Designing a minibinder against a putative amidase domain-containing protein

Target sequence: MLTEYPLDPTSAVSYARRWAFGRNPAYYDFDPIGGDCTNFISQCIFAAGAVMNFTPDIGWYYISLNDRAAAWTGVEYFARFILTNTGAGPFGRLISSRELRTGDVVQLGNSQRFYHTLLVIGRQSGEVLVAAHSRNVFGAKLSDYSFTQLRCLRIDSARRYT

Starting binder sequence: MTKEEAKELFDQFMAKVFASQGNYPKMARIFELLDERLAKDPEVAKAFKKGLKQVLSGELSTDEGFEKLYPLIENNEKLREVLKEVAASN

Predicted structure:
Amino acid sequence: MLTEYPLDPTSAVSYARRWAFGRNPAYYDFDPIGGDCTNFISQCIFAAGAVMNFTPDIGWYYISLNDRAAAWTGVEYFARFILTNTGAGPFGRLISSRELRTGDVVQLGNSQRFYHTLLVIGRQSGEVLVAAHSRNVFGAKLSDYSFTQLRCLRIDSARRYT
Amino acid sequence: MTKEEAKELFDQFMAKVFASQGNYPKMARIFELLDERLAKDPEVAKAFKKGLKQVLSGELSTDEGFEKLYPLIENNEKLREVLKEVAASN
Repeated sequence: MLTEYPLDPTSAVSYARRWAFGRNPAYYDFDPIGGDCTNFISQCIFAAGAVMNFTPDIGWYYISLNDRAAAWTGVEYFARFILTNTGAGPFGRLISSRELRTGDVVQLGNSQRFYHTLLVIGRQSGEVLVAAHSRNVFGAKLSDYSFTQLRCLRIDSARRYT
Repeated sequence: MTKEEAKELFDQFMAKVFASQGNYPKMARIFELLDERLAKDPEVAKAFKKGLKQVLSGELSTDEGFEKLYPLIENNEKLREVLKEVAASN
């Protein structure tokens, strides 16, 4: 039976704090081959209590470098998975940037594509603060980034088989 | 091993796999064991992992997964050893 349950944004942020300036050796470091940003955020969402979705091609899972879903490491694939997932694993919805809170995910884009995935770790004096890889940050202001499009995802729930 | 015994073993194996789905080290270890122990039968490892993912994704029920995978389980002692090791793990 497929059951919904809440994710824990505090655990996502704790994971981000631990690994923002390093790389968890359980996972491949994608910096040399296209960037680690979405891999890092996937790890944070997993740390929040999500389970993997092992559906071939369109799931969200990481076993090894050569056995992973595109949604685990890819900016656009991640968003598509989160917004369309009716199975196991995390799922979510679009929100406005005004609604951003701890545990939300933001993606930065230009006129042609989204290219960066970051975790919201909180607010300070009205400023949204983020964690990310490639460039490694924990507590950087979202307003210091240059982008022309912003996609905001609330990922507060997951499903698992019981 | 009879088909009935293999089914019971597969159910115990899958119960452990589902219990491990929120634990990346345990889940990754299960897939790693299949590759290590079946290193001389890589096509068997590949086919079994594919069926396992189909059960984990909900494409197949556990019973449907067993029927698909039973020929592999029946014909490969190393695979049966992996299933037993995982089923007995904590």

The site on the target, a putative amidase domain-containing protein, consists mostly of loops. It offers the 90-residue binder aromatic and nonpolar side chains, including Y27, F46, V51, F54, Y62, I63 and Y161, along with backbone groups and the acidic D67. All complexes here are modeled, and the binding outcomes drawn from them are predictions, not measurements. Each binder mutant is made from, and compared with, the best design so far, called the template.

Binder Y24 hydrogen-bonds to the target backbone at A26 and I63 and nestles among A26, Y27, F46, M52 and Y62, while binder F31 rests against target I63. What do Y24K and F31S do together? Predicted affinity decreases sharply, and the binder cannot be placed reliably. Burying a charge and losing nonpolar surface could each be costly, but their effects cannot be separated here.

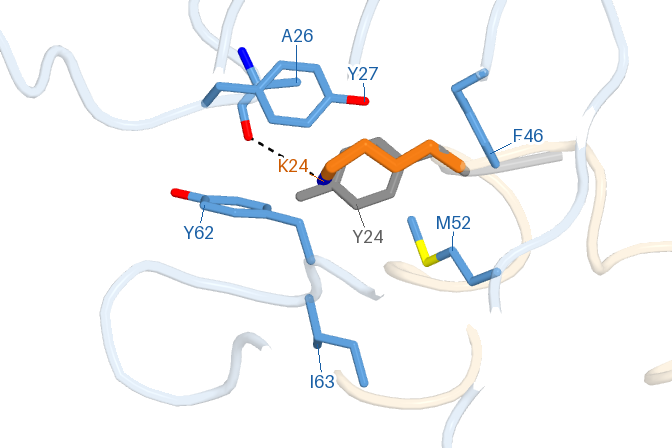
Y24K, with the old side chain gray, the new one orange, and target A26, Y27, F46, M52, Y62 and I63 blue. Dashes in these pictures mark polar contacts in a single prediction; the description keeps to bonds found in a majority of the models.

What if F31I alone replaces the helix 2 ring that touches target I63? The decrease in predicted affinity is large, and no dependable binding arrangement emerges. Isoleucine is also nonpolar, so phenylalanine's reach or flat shape probably matters.

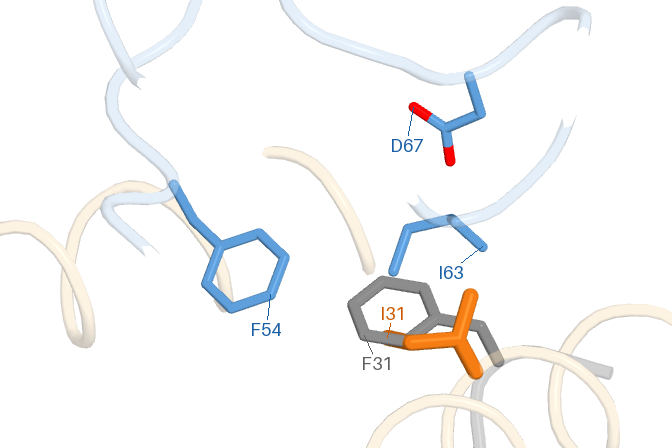
F31I with target F54, I63 and D67.

Binder S57, in helix 3, touches target F54 and T55, and its backbone hydrogen-bonds to target Y161. How does S57N fare? Predicted affinity increases, and this mutant becomes the template. The asparagine lies against target F54 and hydrogen-bonds to its backbone and to T55. The longer amide likely reaches partners that serine cannot.

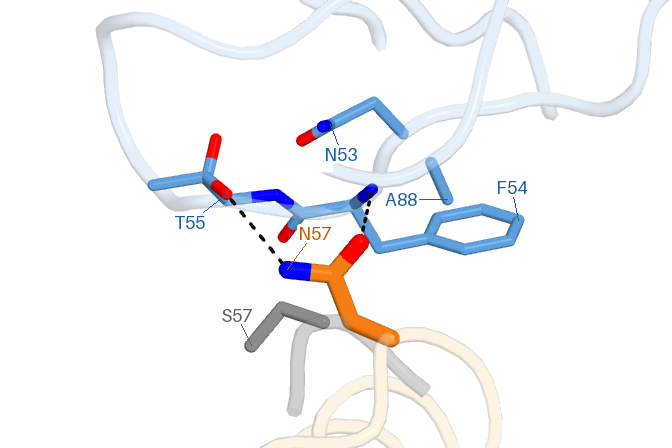
S57N with target N53, F54, T55 and A88.

Neighboring binder L56 also leans on target F54. What follows from L56A? Predicted affinity decreases steeply, leaving the binder's placement uncertain. A methyl group is probably too short to cover the aromatic ring.

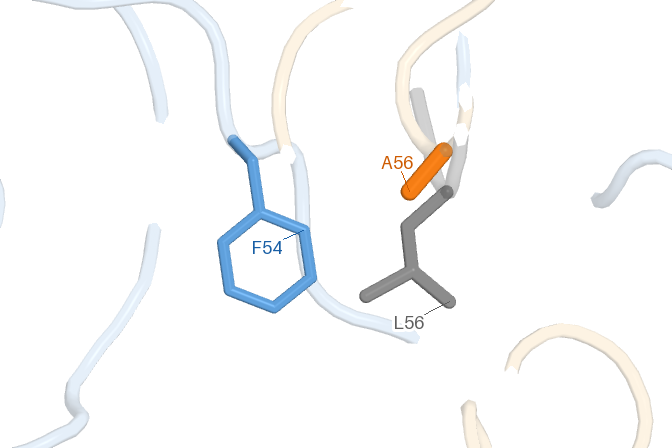
L56A beside target F54.

How does the template respond when N57K replaces the amide that hydrogen-bonds to target F54 and T55? Its predicted affinity decreases greatly, with no reliable complex to inspect. Lysine is long, charged and unable to accept a hydrogen bond, so it probably cannot reproduce asparagine's fit.

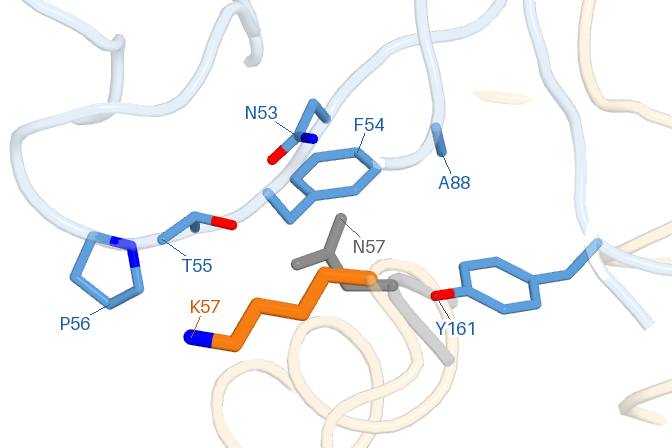
N57K with target N53, F54, T55, P56, A88 and Y161.

Binder G22, in the loop after helix 1, only grazes target F46. What does G22L do? Predicted affinity increases, and the edit joins S57N in the template. Leucine settles against target G49 and V51, probably burying surface that glycine leaves uncovered.

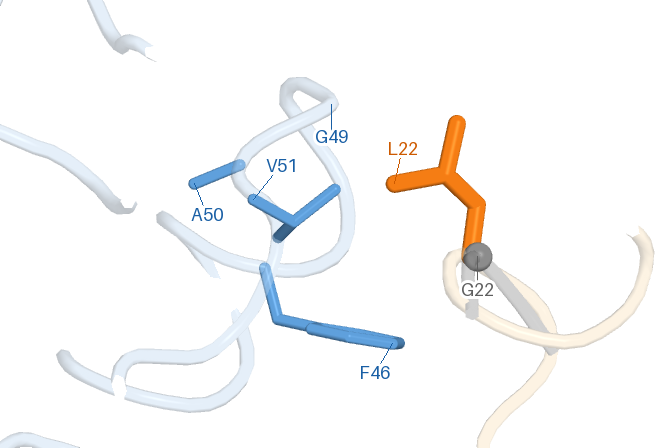
G22L with target F46, G49, A50 and V51.

Binder K53, in helix 3, lies along target F54 and forms a salt bridge with target D67. What is the effect of K53F? There is a large decrease in predicted affinity, and the binder has no clear position. Lysine offers both a hydrocarbon stem and a charged tip, and phenylalanine's inability to pair with the aspartate is a likely cause.

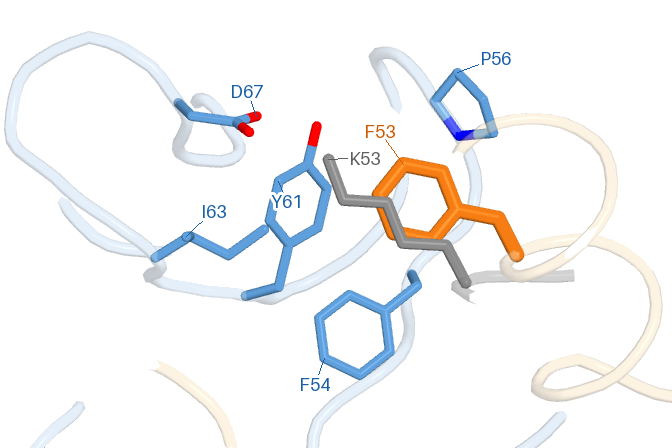
K53F with target F54, P56, Y61, I63 and D67.

Binder loop residue N23 brushes target F46, and binder A28, in helix 2, brushes target I63. What happens with N23G plus A28F? Predicted affinity decreases sharply. The glycine stays marginal, while the phenylalanine meets target A26, Y27, M52, Y62 and I63, and the binder shifts. Binder M27 gains contact with target F54, but binder L22 loses target G49, and binder Y24 loses target Y27 and its hydrogen bond to target A26. The new ring may displace useful contacts, though a more flexible loop could also contribute.

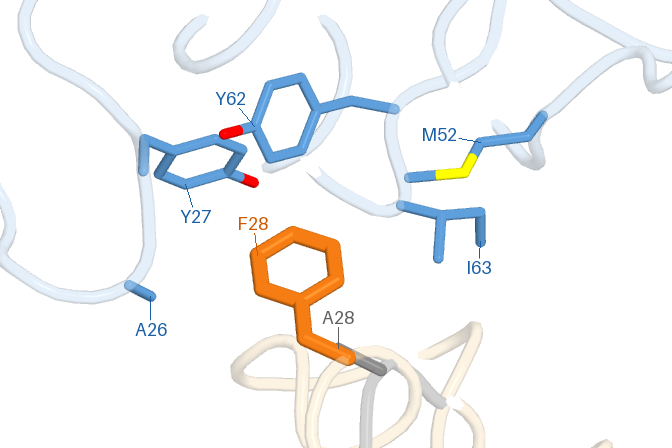
A28F with target A26, Y27, M52, Y62 and I63.

Binder Q21, in helix 1, touches target V51, while binder N57 hydrogen-bonds to target F54 and T55. What if Q21E and N57D turn both amides into acids? A large decrease in predicted affinity follows, without a trustworthy arrangement of the complex. The shapes hardly change, so added negative charge or lost hydrogen-bond donors are plausible causes, at either position or both.

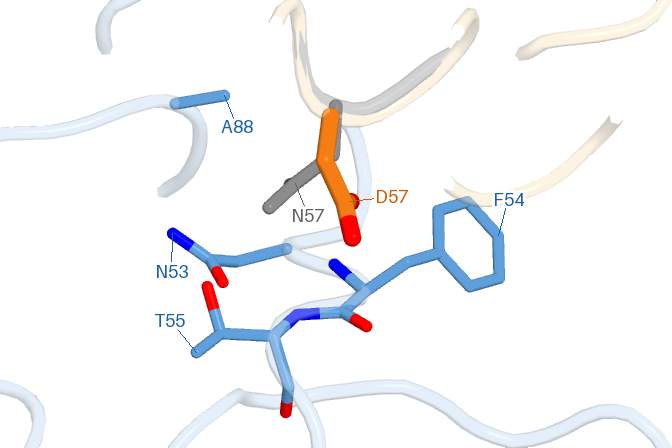
N57D, laid onto the template's pose, with target N53, F54, T55 and A88.

Q21N keeps the amide but shortens the side chain that meets target V51. How does it compare? Predicted affinity decreases greatly. Asparagine only skims target F46, V51 and F54, and binder L22 loses target G49, although binder Y24 gains target M52. Glutamine's extra carbon seems necessary for close contact.

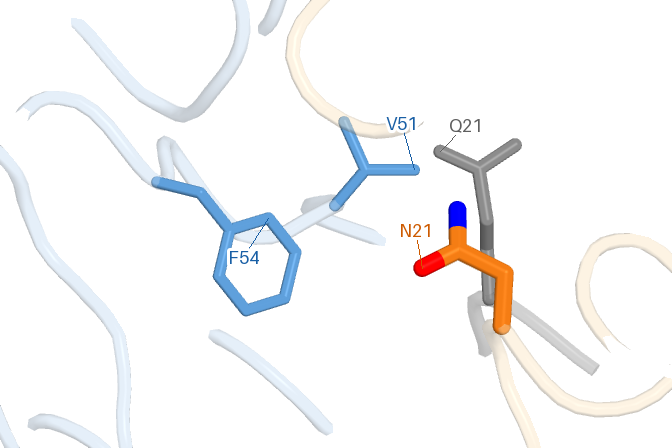
Q21N with target V51 and F54.

Binder F31 and L56 sit against target I63 and F54, respectively. What comes of F31W with L56R? Predicted affinity decreases steeply, and the binder's position is unresolved. Tryptophan may be too bulky, or arginine too polar for leucine's place, but this mutant isolates neither.

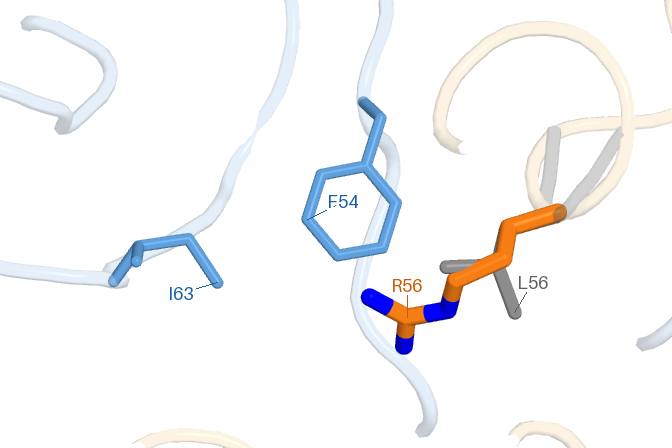
L56R, laid onto the template's pose, with target F54 and I63.

In the template's helix 2, Y24 touches target A26, Y27, F46, Y62 and I63 and hydrogen-bonds to the target backbone, while binder M27 scarcely reaches target I63. What do Y24L and M27L bring? Predicted affinity increases, and both edits enter the template. Binder L24 contacts target A26, Y27 and Y62 without tyrosine's hydrogen bonds, binder L27 rests on target I63, and binder L22 loses target G49. A better nonpolar fit may outweigh the losses, though neither edit can take the credit alone.

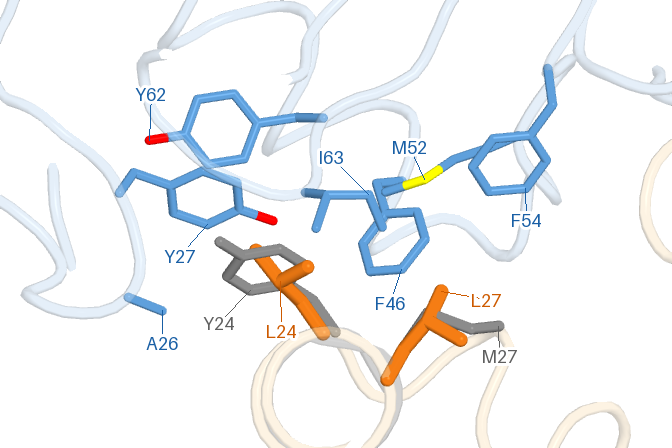
Y24L and M27L with target A26, Y27, F46, M52, F54, Y62 and I63.

What happens when L24Q puts an amide where leucine meets target A26, Y27 and Y62? Predicted affinity is essentially unchanged, and the template keeps leucine. Glutamine touches target Y27, F46 and M52 and hydrogen-bonds to the target backbone at Y62 and I63. Those bonds may just repay the cost of taking an amide out of water.

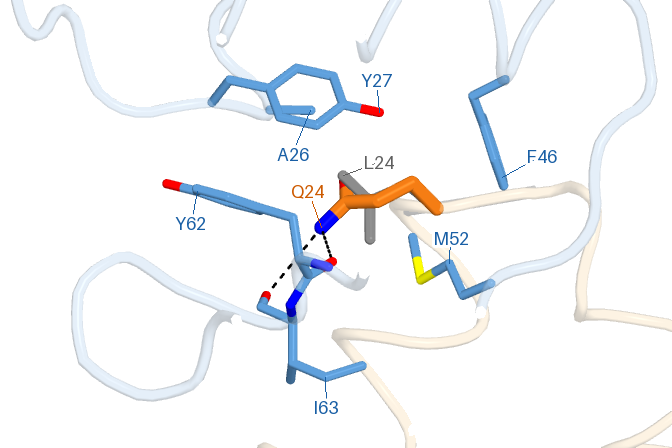
L24Q with target A26, Y27, F46, M52, Y62 and I63.

Binder L24 contacts target A26, Y27 and Y62, and binder loop residue G58 grazes target Y161. How does L24M with G58Q fare? Predicted affinity decreases sharply. Methionine keeps leucine's partners and adds target F46, the new glutamine lies against target Y161, and binder Q21 loses target V51. These contacts do not readily explain so large a drop, though the loop may need glycine's flexibility.

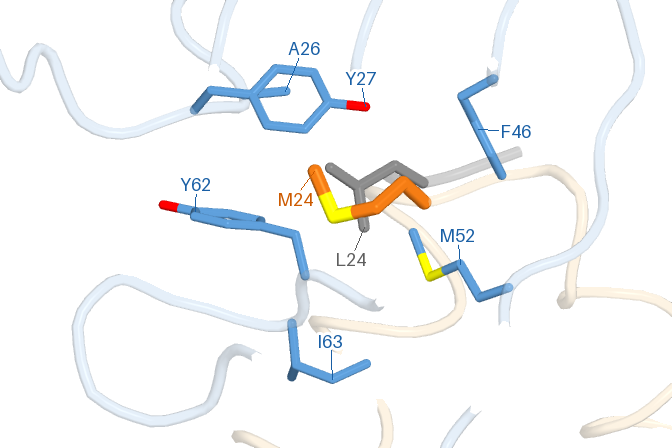
L24M with target A26, Y27, F46, M52, Y62 and I63.

Binder L56 leans on target F54, while binder loop residue E59 has no consistent partner. What results from L56Y plus E59Y? Predicted affinity decreases, so the template stands. Binder Y56 touches target M52 and F54 and hydrogen-bonds to the M52 backbone, binder Y59 touches and hydrogen-bonds to target T55, and binder L22 regains target G49. The added contacts do not account for the decline, which might reflect the strain of fitting larger side chains.

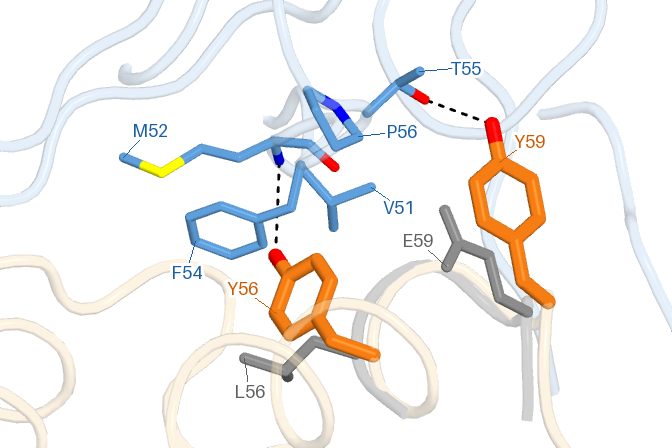
L56Y and E59Y with target V51, M52, F54, T55 and P56.

The best design overall carries G22L, Y24L, M27L and S57N, with a confidently modeled interface and far higher predicted affinity than the start. Its sequence is: MTKEEAKELFDQFMAKVFASQLNLPKLARIFELLDERLAKDPEVAKAFKKGLKQVLNGELSTDEGFEKLYPLIENNEKLREVLKEVAASN

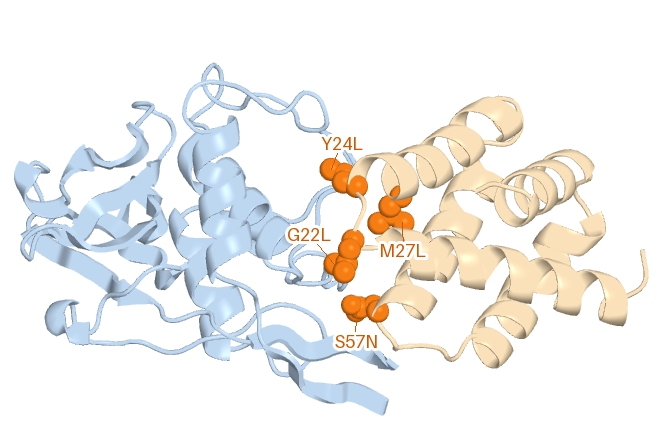
The whole final complex, with the target pale blue, the binder pale orange and the side chains that differ from the start as orange spheres.

Against this target, the predictions favor closely fitted nonpolar side chains supported by specific polar contacts. Binder Q21 and L22 cover target V51, and glutamine's length appears to matter. Binder position 24 takes leucine or glutamine about equally well near target Y27 and Y62, while binder L27 and the ring of F31 cover target I63. Around target F54, the favored binder residues are leucine at 56, lysine at 53 to pair with target D67, and asparagine at 57 to hydrogen-bond with the target's F54 backbone and T55.

The predictions disfavor shortening binder residues 21, 31 or 56, replacing the lysine at 53 with a nonpolar ring, and putting lysine at 57. Paired edits also caution, less conclusively, against charge at 21, 24 or 56, an acid at 57, and added bulk at 28, 31, 56, 58 or 59, even where it makes new contacts.